Mutating a nanobody against a bacterial YgiT-type zinc finger protein

This site on a bacterial YgiT-type zinc finger protein posed a problem of mixed chemistry. Aromatic and aliphatic side chains lay beside glutamates, so a binder had to cover nonpolar surface while accommodating negative charge. Every structure and outcome below was computed, and no binding was tested by experiment.

Target sequence: MKCFECGGEVLKTLGAVKMACPDGGFIIFKDIPMNQCRQCGEQYIPGKWAEKIGFMMRNRESLTPSEIIQVPVVTPASDACA

Starting nanobody (VHH): EVKLVESGGGLVQPGGSLRLSCAASGRIGRIDAMGWYRQTPGKQRDLVAGIHSDGSIKYGDSVKGRFTISRDNTKNTVYLQMNSLKPEDTAVYYCAALFRIRGTADLAPYWGQGTQVTVSS

Residues are numbered sequentially along each chain, without an antibody numbering scheme. At the start, the binder's CDR1, CDR2 and framework surrounded the target's N-terminal loop, including Phe4 and Glu5, while CDR3 ran along the target strand from Glu42 to Ile45. Each round was compared with the parent sequence, the best design up to that point.

Round 1. Mutating histidine 52 to arginine in CDR2 left predicted affinity about the same. Both side chains rested against target Phe4, and a hydrogen bond to target Glu5 became a salt bridge. Losses elsewhere, including binder Tyr37 against target Phe4, may have offset any benefit. The starting design remained the parent sequence.

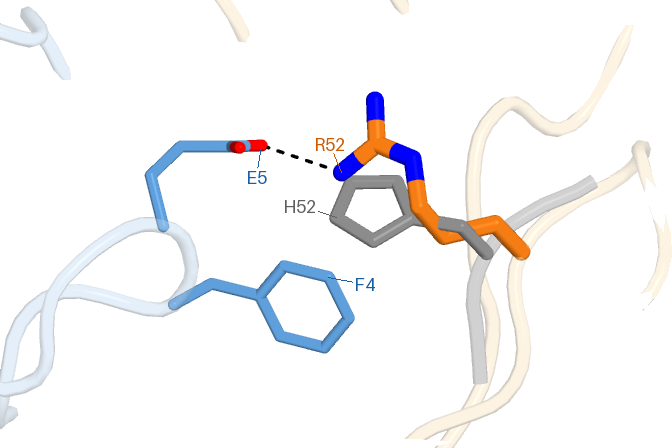
Histidine 52 to arginine near target Phe4 and Glu5, with the old side chain gray, the new one orange and target residues blue. Each close-up shows one of several predicted models, with close polar atoms joined by dashes; the text goes by what most predictions agree on, which may be fewer bonds.

Round 2. Predicted affinity was higher with aspartate 106 to lysine in CDR3, and the mutation was carried forward. Aspartate had hydrogen-bonded to target Gln43 and lain against target Ile45, whereas lysine only grazed them. These contacts did not explain the gain, although removing a negative charge near an acidic site may have helped.

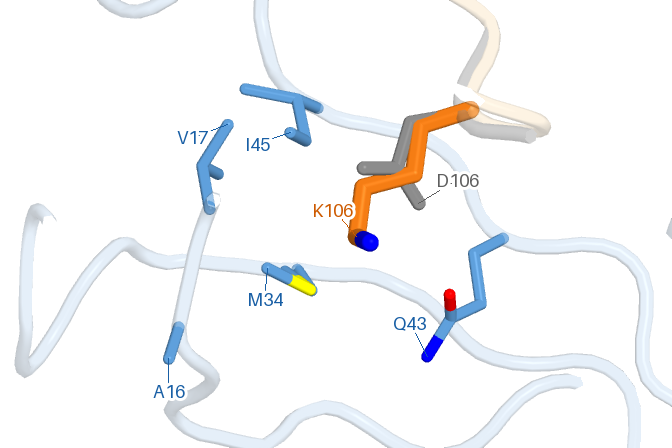
Aspartate 106 to lysine, with target Ala16, Val17, Met34, Gln43 and Ile45.

Round 3. Changing glycine 50 to valine in CDR2 made predicted affinity far lower, and no reliable complex could be modelled. Glycine had lightly brushed target Phe4, so a branched side chain probably took up space that the ring needed. Glycine was kept.

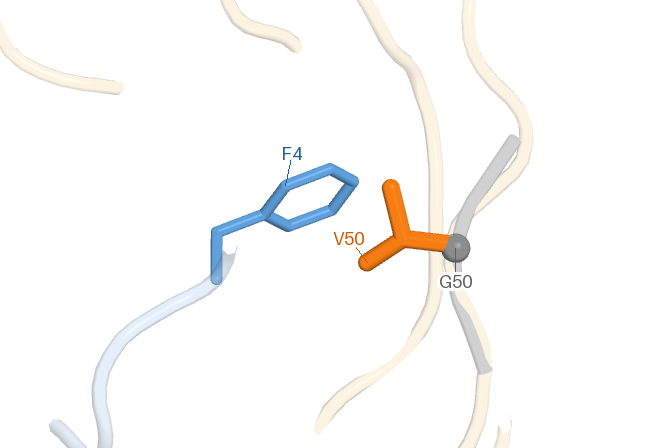
Glycine 50 to valine, overlaid on the parent's pose beside target Phe4.

Round 4. The CDR3 mutation leucine 98 to tryptophan lowered predicted affinity and was discarded. Tryptophan met target Phe4 and Tyr44 as leucine had, and binder Arg100 gained a salt bridge to target Glu5. The contacts gave no clear cause, but the larger ring may have fitted less comfortably.

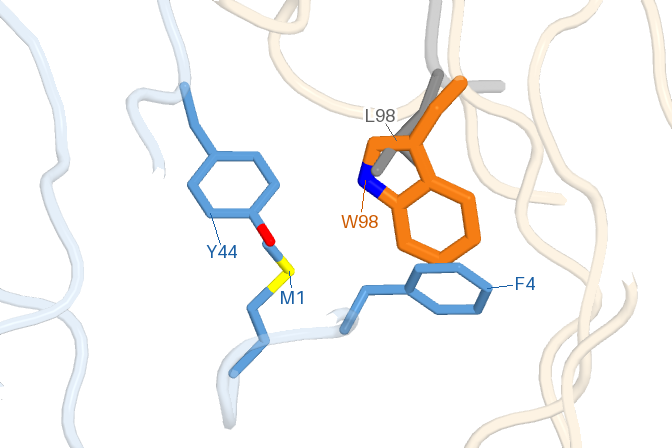
Leucine 98 to tryptophan among target Met1, Phe4 and Tyr44.

Round 5. With tyrosine 110 to histidine in CDR3, predicted affinity was essentially unchanged. Neither residue held a persistent contact with the target in this comparison, which may explain the indifference. The parent sequence kept its tyrosine.

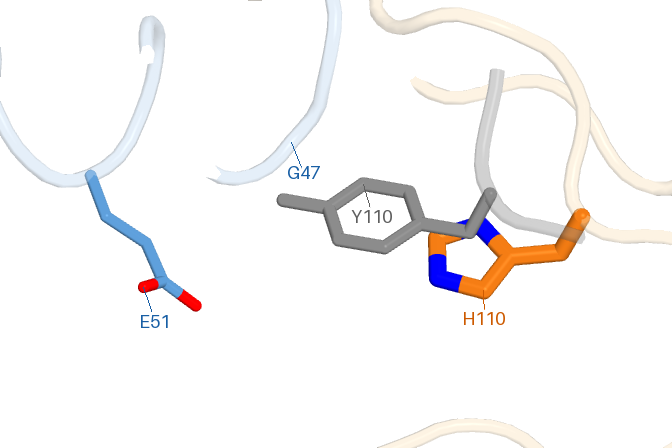
Tyrosine 110 to histidine, with target Gly47 and Glu51.

Round 6. Together, aspartate 32 to tyrosine in CDR1, histidine 52 to arginine in CDR2 and alanine 105 to serine in CDR3 gave higher predicted affinity, and all entered the parent sequence. Binder Asp32 had lacked a stable partner, but tyrosine lay against target Phe4 and Glu5 and hydrogen-bonded to the latter. Binder Arg52 formed a salt bridge with the same glutamate, while Ser105 only skimmed target Glu42. The tyrosine was a plausible contributor, though its effect was not isolated.

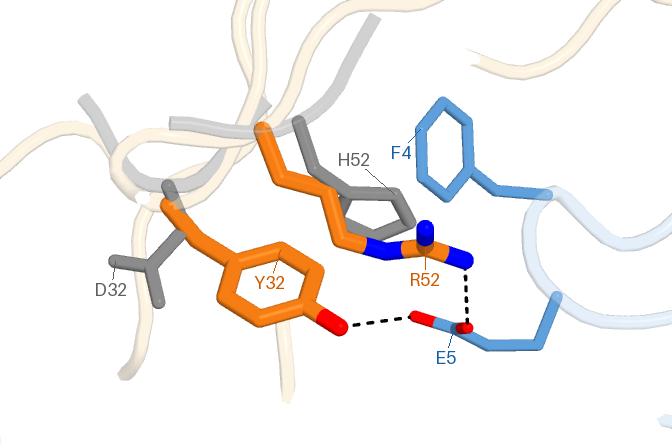
Histidine 52 to arginine and aspartate 32 to tyrosine beside target Phe4 and Glu5.

Round 7. Predicted affinity held level after lysine 58 to methionine in CDR2, so lysine stayed. A hydrogen bond to the backbone of target Glu5 gave way to packing against target Phe4 and Glu5, apparently an even trade.

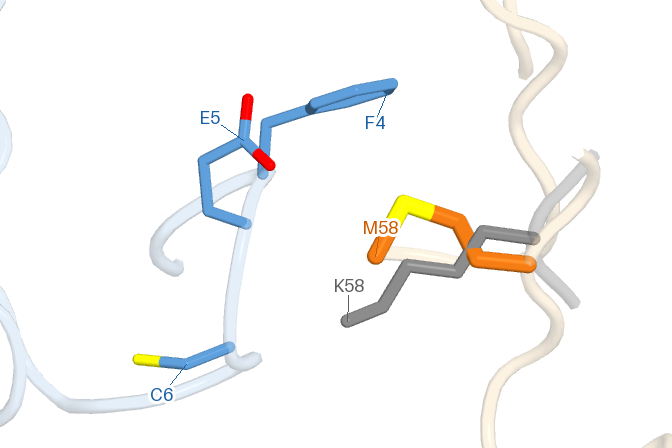
Lysine 58 to methionine near target Phe4, Glu5 and Cys6.

Round 8. Mutating arginine 52 to lysine made no appreciable difference to predicted affinity. Lysine preserved both the contact with target Phe4 and the salt bridge to target Glu5, suggesting that either cation could serve. Arginine was retained.

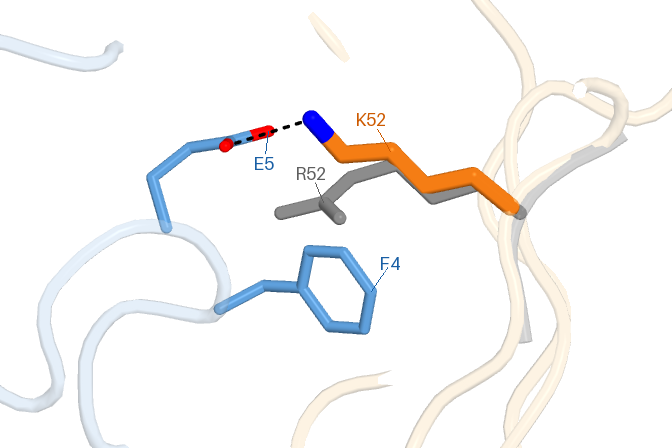
Arginine 52 to lysine beside target Phe4 and Glu5.

Round 9. Combining glycine 50 to valine with the CDR3 mutations alanine 108 to histidine and tyrosine 110 to arginine gave far lower predicted affinity, and none was kept. No dependable binding arrangement emerged. In the parent, Ala108 had grazed target Ile45, Gly47 and Ala50, while Tyr110 had hydrogen-bonded to target Glu51 and the Gly47 backbone. The valine alone had caused a similar collapse, so the other mutations could not be judged.

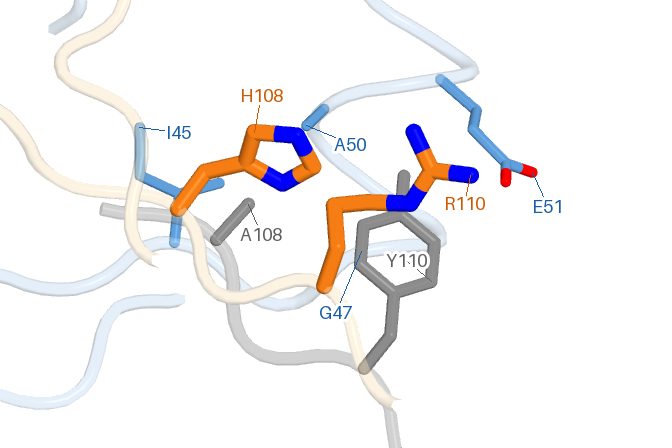
Alanine 108 to histidine and tyrosine 110 to arginine, with target Ile45, Gly47, Ala50 and Glu51.

Round 10. Shortening isoleucine 101 to valine in CDR3 left predicted affinity comparable. Packing against target Ile45 and Ala50 faded to a light touch, suggesting that close contact here contributed little. The parent sequence stood.

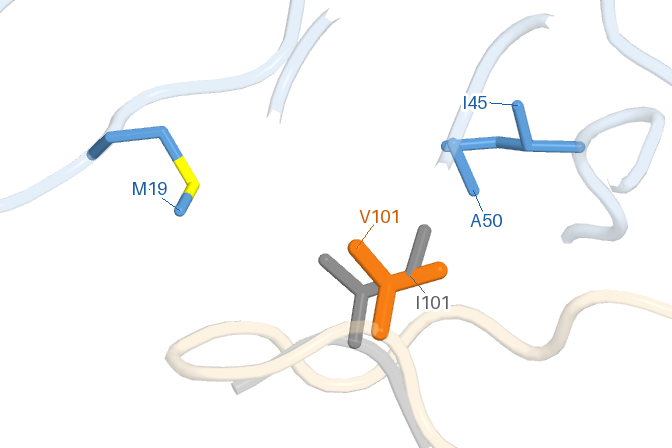
Isoleucine 101 to valine near target Met19, Ile45 and Ala50.

Round 11. Predicted affinity was lower for leucine 107 to glutamate in CDR3, which was set aside. Backbone hydrogen bonds to target Gln43 and Ile45 survived, as did packing against target Tyr44. However, the new carboxylate sat near target Glu5 and Glu42, making charge repulsion the likely cost.

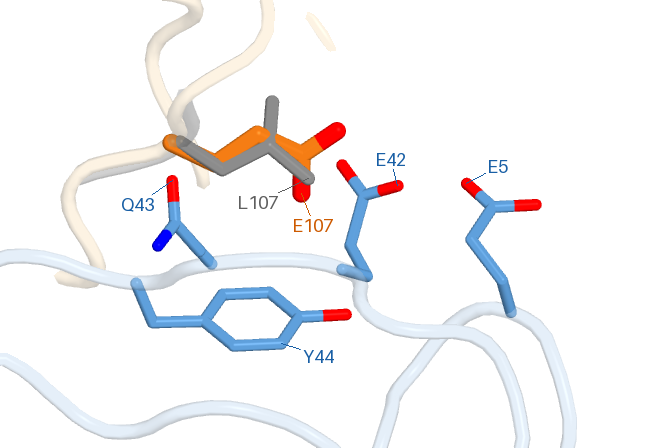
Leucine 107 to glutamate among target Glu5, Glu42, Gln43 and Tyr44.

Round 12. Changing tyrosine 32 to arginine lowered predicted affinity. The ring's packing against target Phe4 and Glu5 disappeared along with its hydrogen bond, and arginine scarcely reached that glutamate. An opposite charge without a salt bridge seemed a poor substitute, and tyrosine stayed.

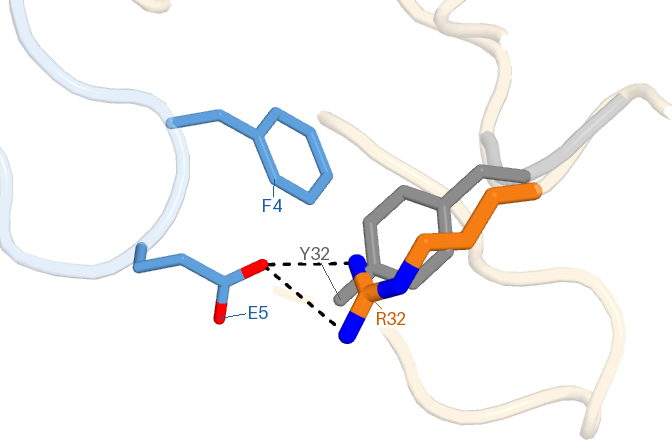
Tyrosine 32 to arginine beside target Phe4 and Glu5.

Round 13. The mutation leucine 107 to isoleucine gave similar predicted affinity and was not adopted. Isoleucine lost contact with target Glu42 but still met target Tyr44 and paired with the backbone of Gln43 and Ile45. Either nonpolar shape appeared acceptable.

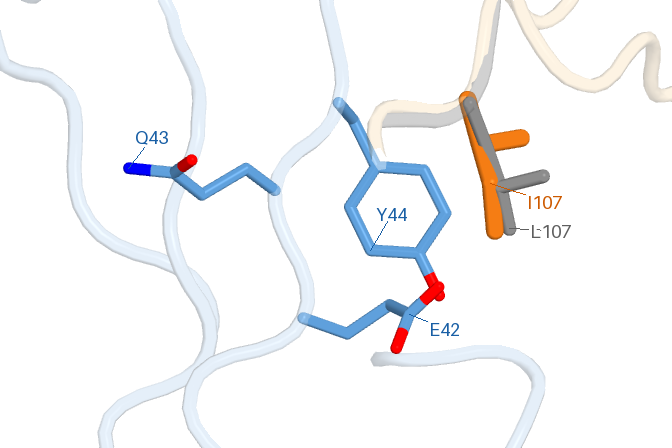
Leucine 107 to isoleucine, with target Glu42, Gln43 and Tyr44.

Round 14. Reverting arginine 52 to histidine hardly moved predicted affinity, and the parent kept arginine. Histidine touched target Phe4 and hydrogen-bonded to target Glu5, while binder Lys58 took over the salt bridge. The gain in round 6 therefore did not appear to require arginine.

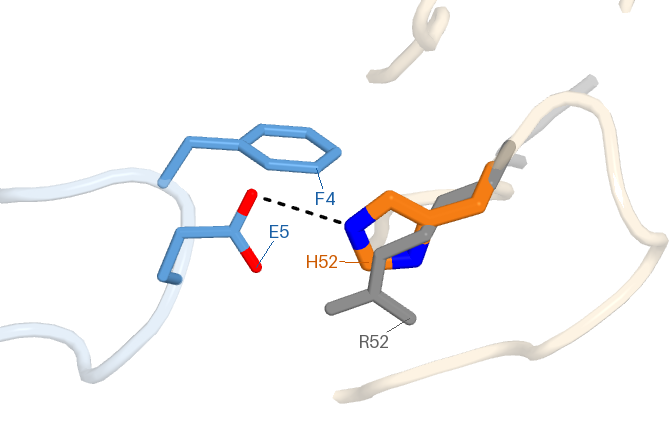
Arginine 52 to histidine near target Phe4 and Glu5.

Round 15. Far lower predicted affinity followed alanine 33 to lysine in CDR1, and alanine was kept. Its methyl group had rested on target Phe4, whereas lysine hydrogen-bonded to that residue's backbone. Binder Pro109 and Trp111 now met the phenylalanine, and binder Tyr37 lost its hold on target Met1 and Lys2. The long, charged side chain had probably displaced the target loop.

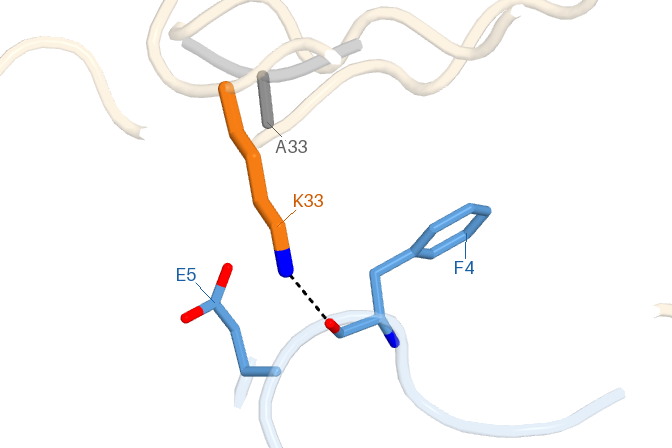
Alanine 33 to lysine beside target Phe4 and Glu5.

Round 16. A variant with alanine 33 to phenylalanine, lysine 58 to tryptophan and tyrosine 110 to serine had far lower predicted affinity and was dropped. The original residues had engaged target Phe4, Glu5, Gly47 and Glu51, but the variant could not be placed with confidence. Crowding at binder position 33 would agree with round 15, although any of the mutations could have contributed.

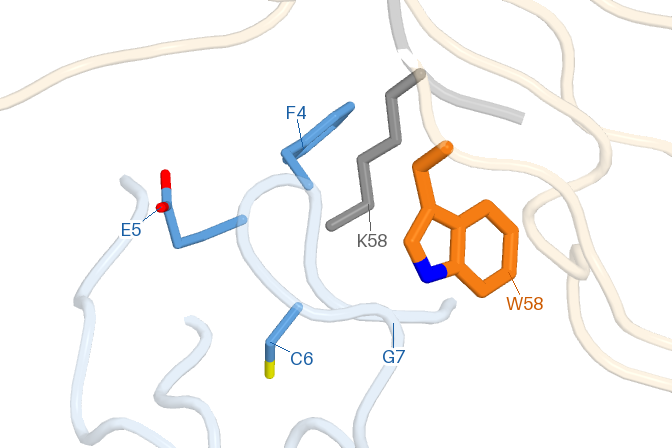
Lysine 58 to tryptophan, with target Phe4, Glu5, Cys6 and Gly7.

Round 17. Mutating proline 109 to isoleucine in CDR3 made predicted affinity far higher, giving a new parent sequence. Proline had touched target Met1 and Tyr44. Isoleucine kept the methionine contact and formed backbone hydrogen bonds with target Ile45 and Gly47. Proline lacks an amide hydrogen and restricts the backbone, so replacing it probably let CDR3 pair further along the target strand. The backbone of binder Glu1 and Val2 also gained hydrogen bonds to target Glu51.

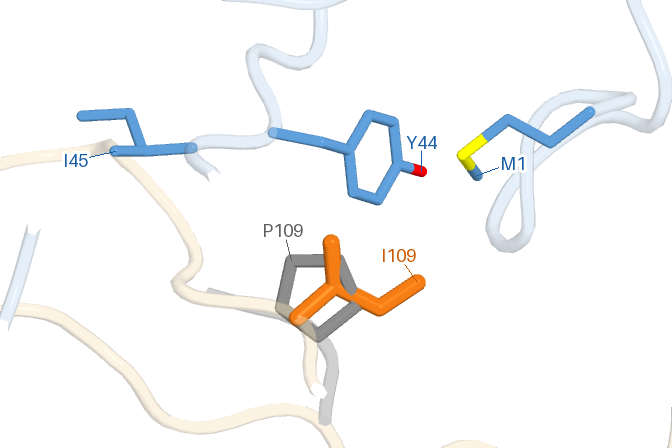
Proline 109 to isoleucine among target Met1, Tyr44 and Ile45.

Round 18. Making arginine 52 to histidine, lysine 106 to isoleucine and isoleucine 109 to histidine together left predicted affinity about the same, and the parent sequence stood. Binder Lys58 again replaced Arg52 in the salt bridge to target Glu5. Binder Lys106 had by now settled against the target, hydrogen-bonding to Gln43 and the Ala16 backbone; isoleucine lost those bonds but still covered target Val17, Gln43 and Ile45. Binder His109 added contacts with target Tyr44, Ile45 and Pro46 and preserved the backbone pairing, consistent with the main chain mattering most there.

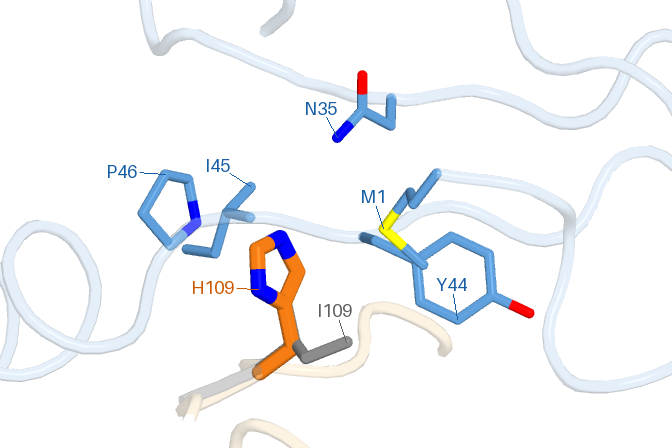
Isoleucine 109 to histidine, with target Met1, Asn35, Tyr44, Ile45 and Pro46.

The best design came from round 17, with a confidently modelled interface and far higher predicted affinity than the start. Its new residues were Tyr32, Arg52, Ser105, Lys106 and Ile109.

Final sequence: EVKLVESGGGLVQPGGSLRLSCAASGRIGRIYAMGWYRQTPGKQRDLVAGIRSDGSIKYGDSVKGRFTISRDNTKNTVYLQMNSLKPEDTAVYYCAALFRIRGTSKLAIYWGQGTQVTVSS

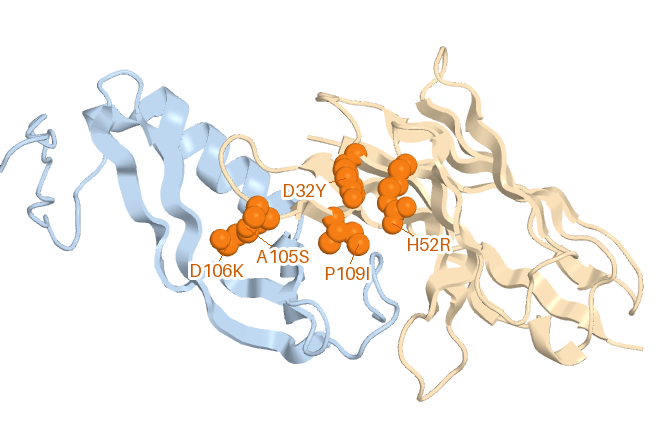
The final complex, with the target pale blue, the binder pale orange and side chains that differ from the start as orange spheres.

Overall, the predictions favored a CDR3 whose backbone paired with target Gln43, Ile45 and Gly47 through binder positions 107 and 109. Position 109 seemed to need a free backbone amide, supplied by isoleucine or histidine, while leucine or isoleucine suited 107. Lysine was preferred to aspartate at 106, with isoleucine tolerated in combination.

Around target Phe4 and Glu5, the predictions favored small binder residues at 33 and 50, leucine at 98 and tyrosine at 32, while histidine, lysine and arginine all served at 52. The binder's framework residues Tyr37, Gln44 and Arg45 held the target's N-terminus but were never varied. The changes to avoid, on these predictions, were added bulk at binder positions 33, 50 or 98, arginine at 32, acidic side chains at 106 or 107, and proline at 109.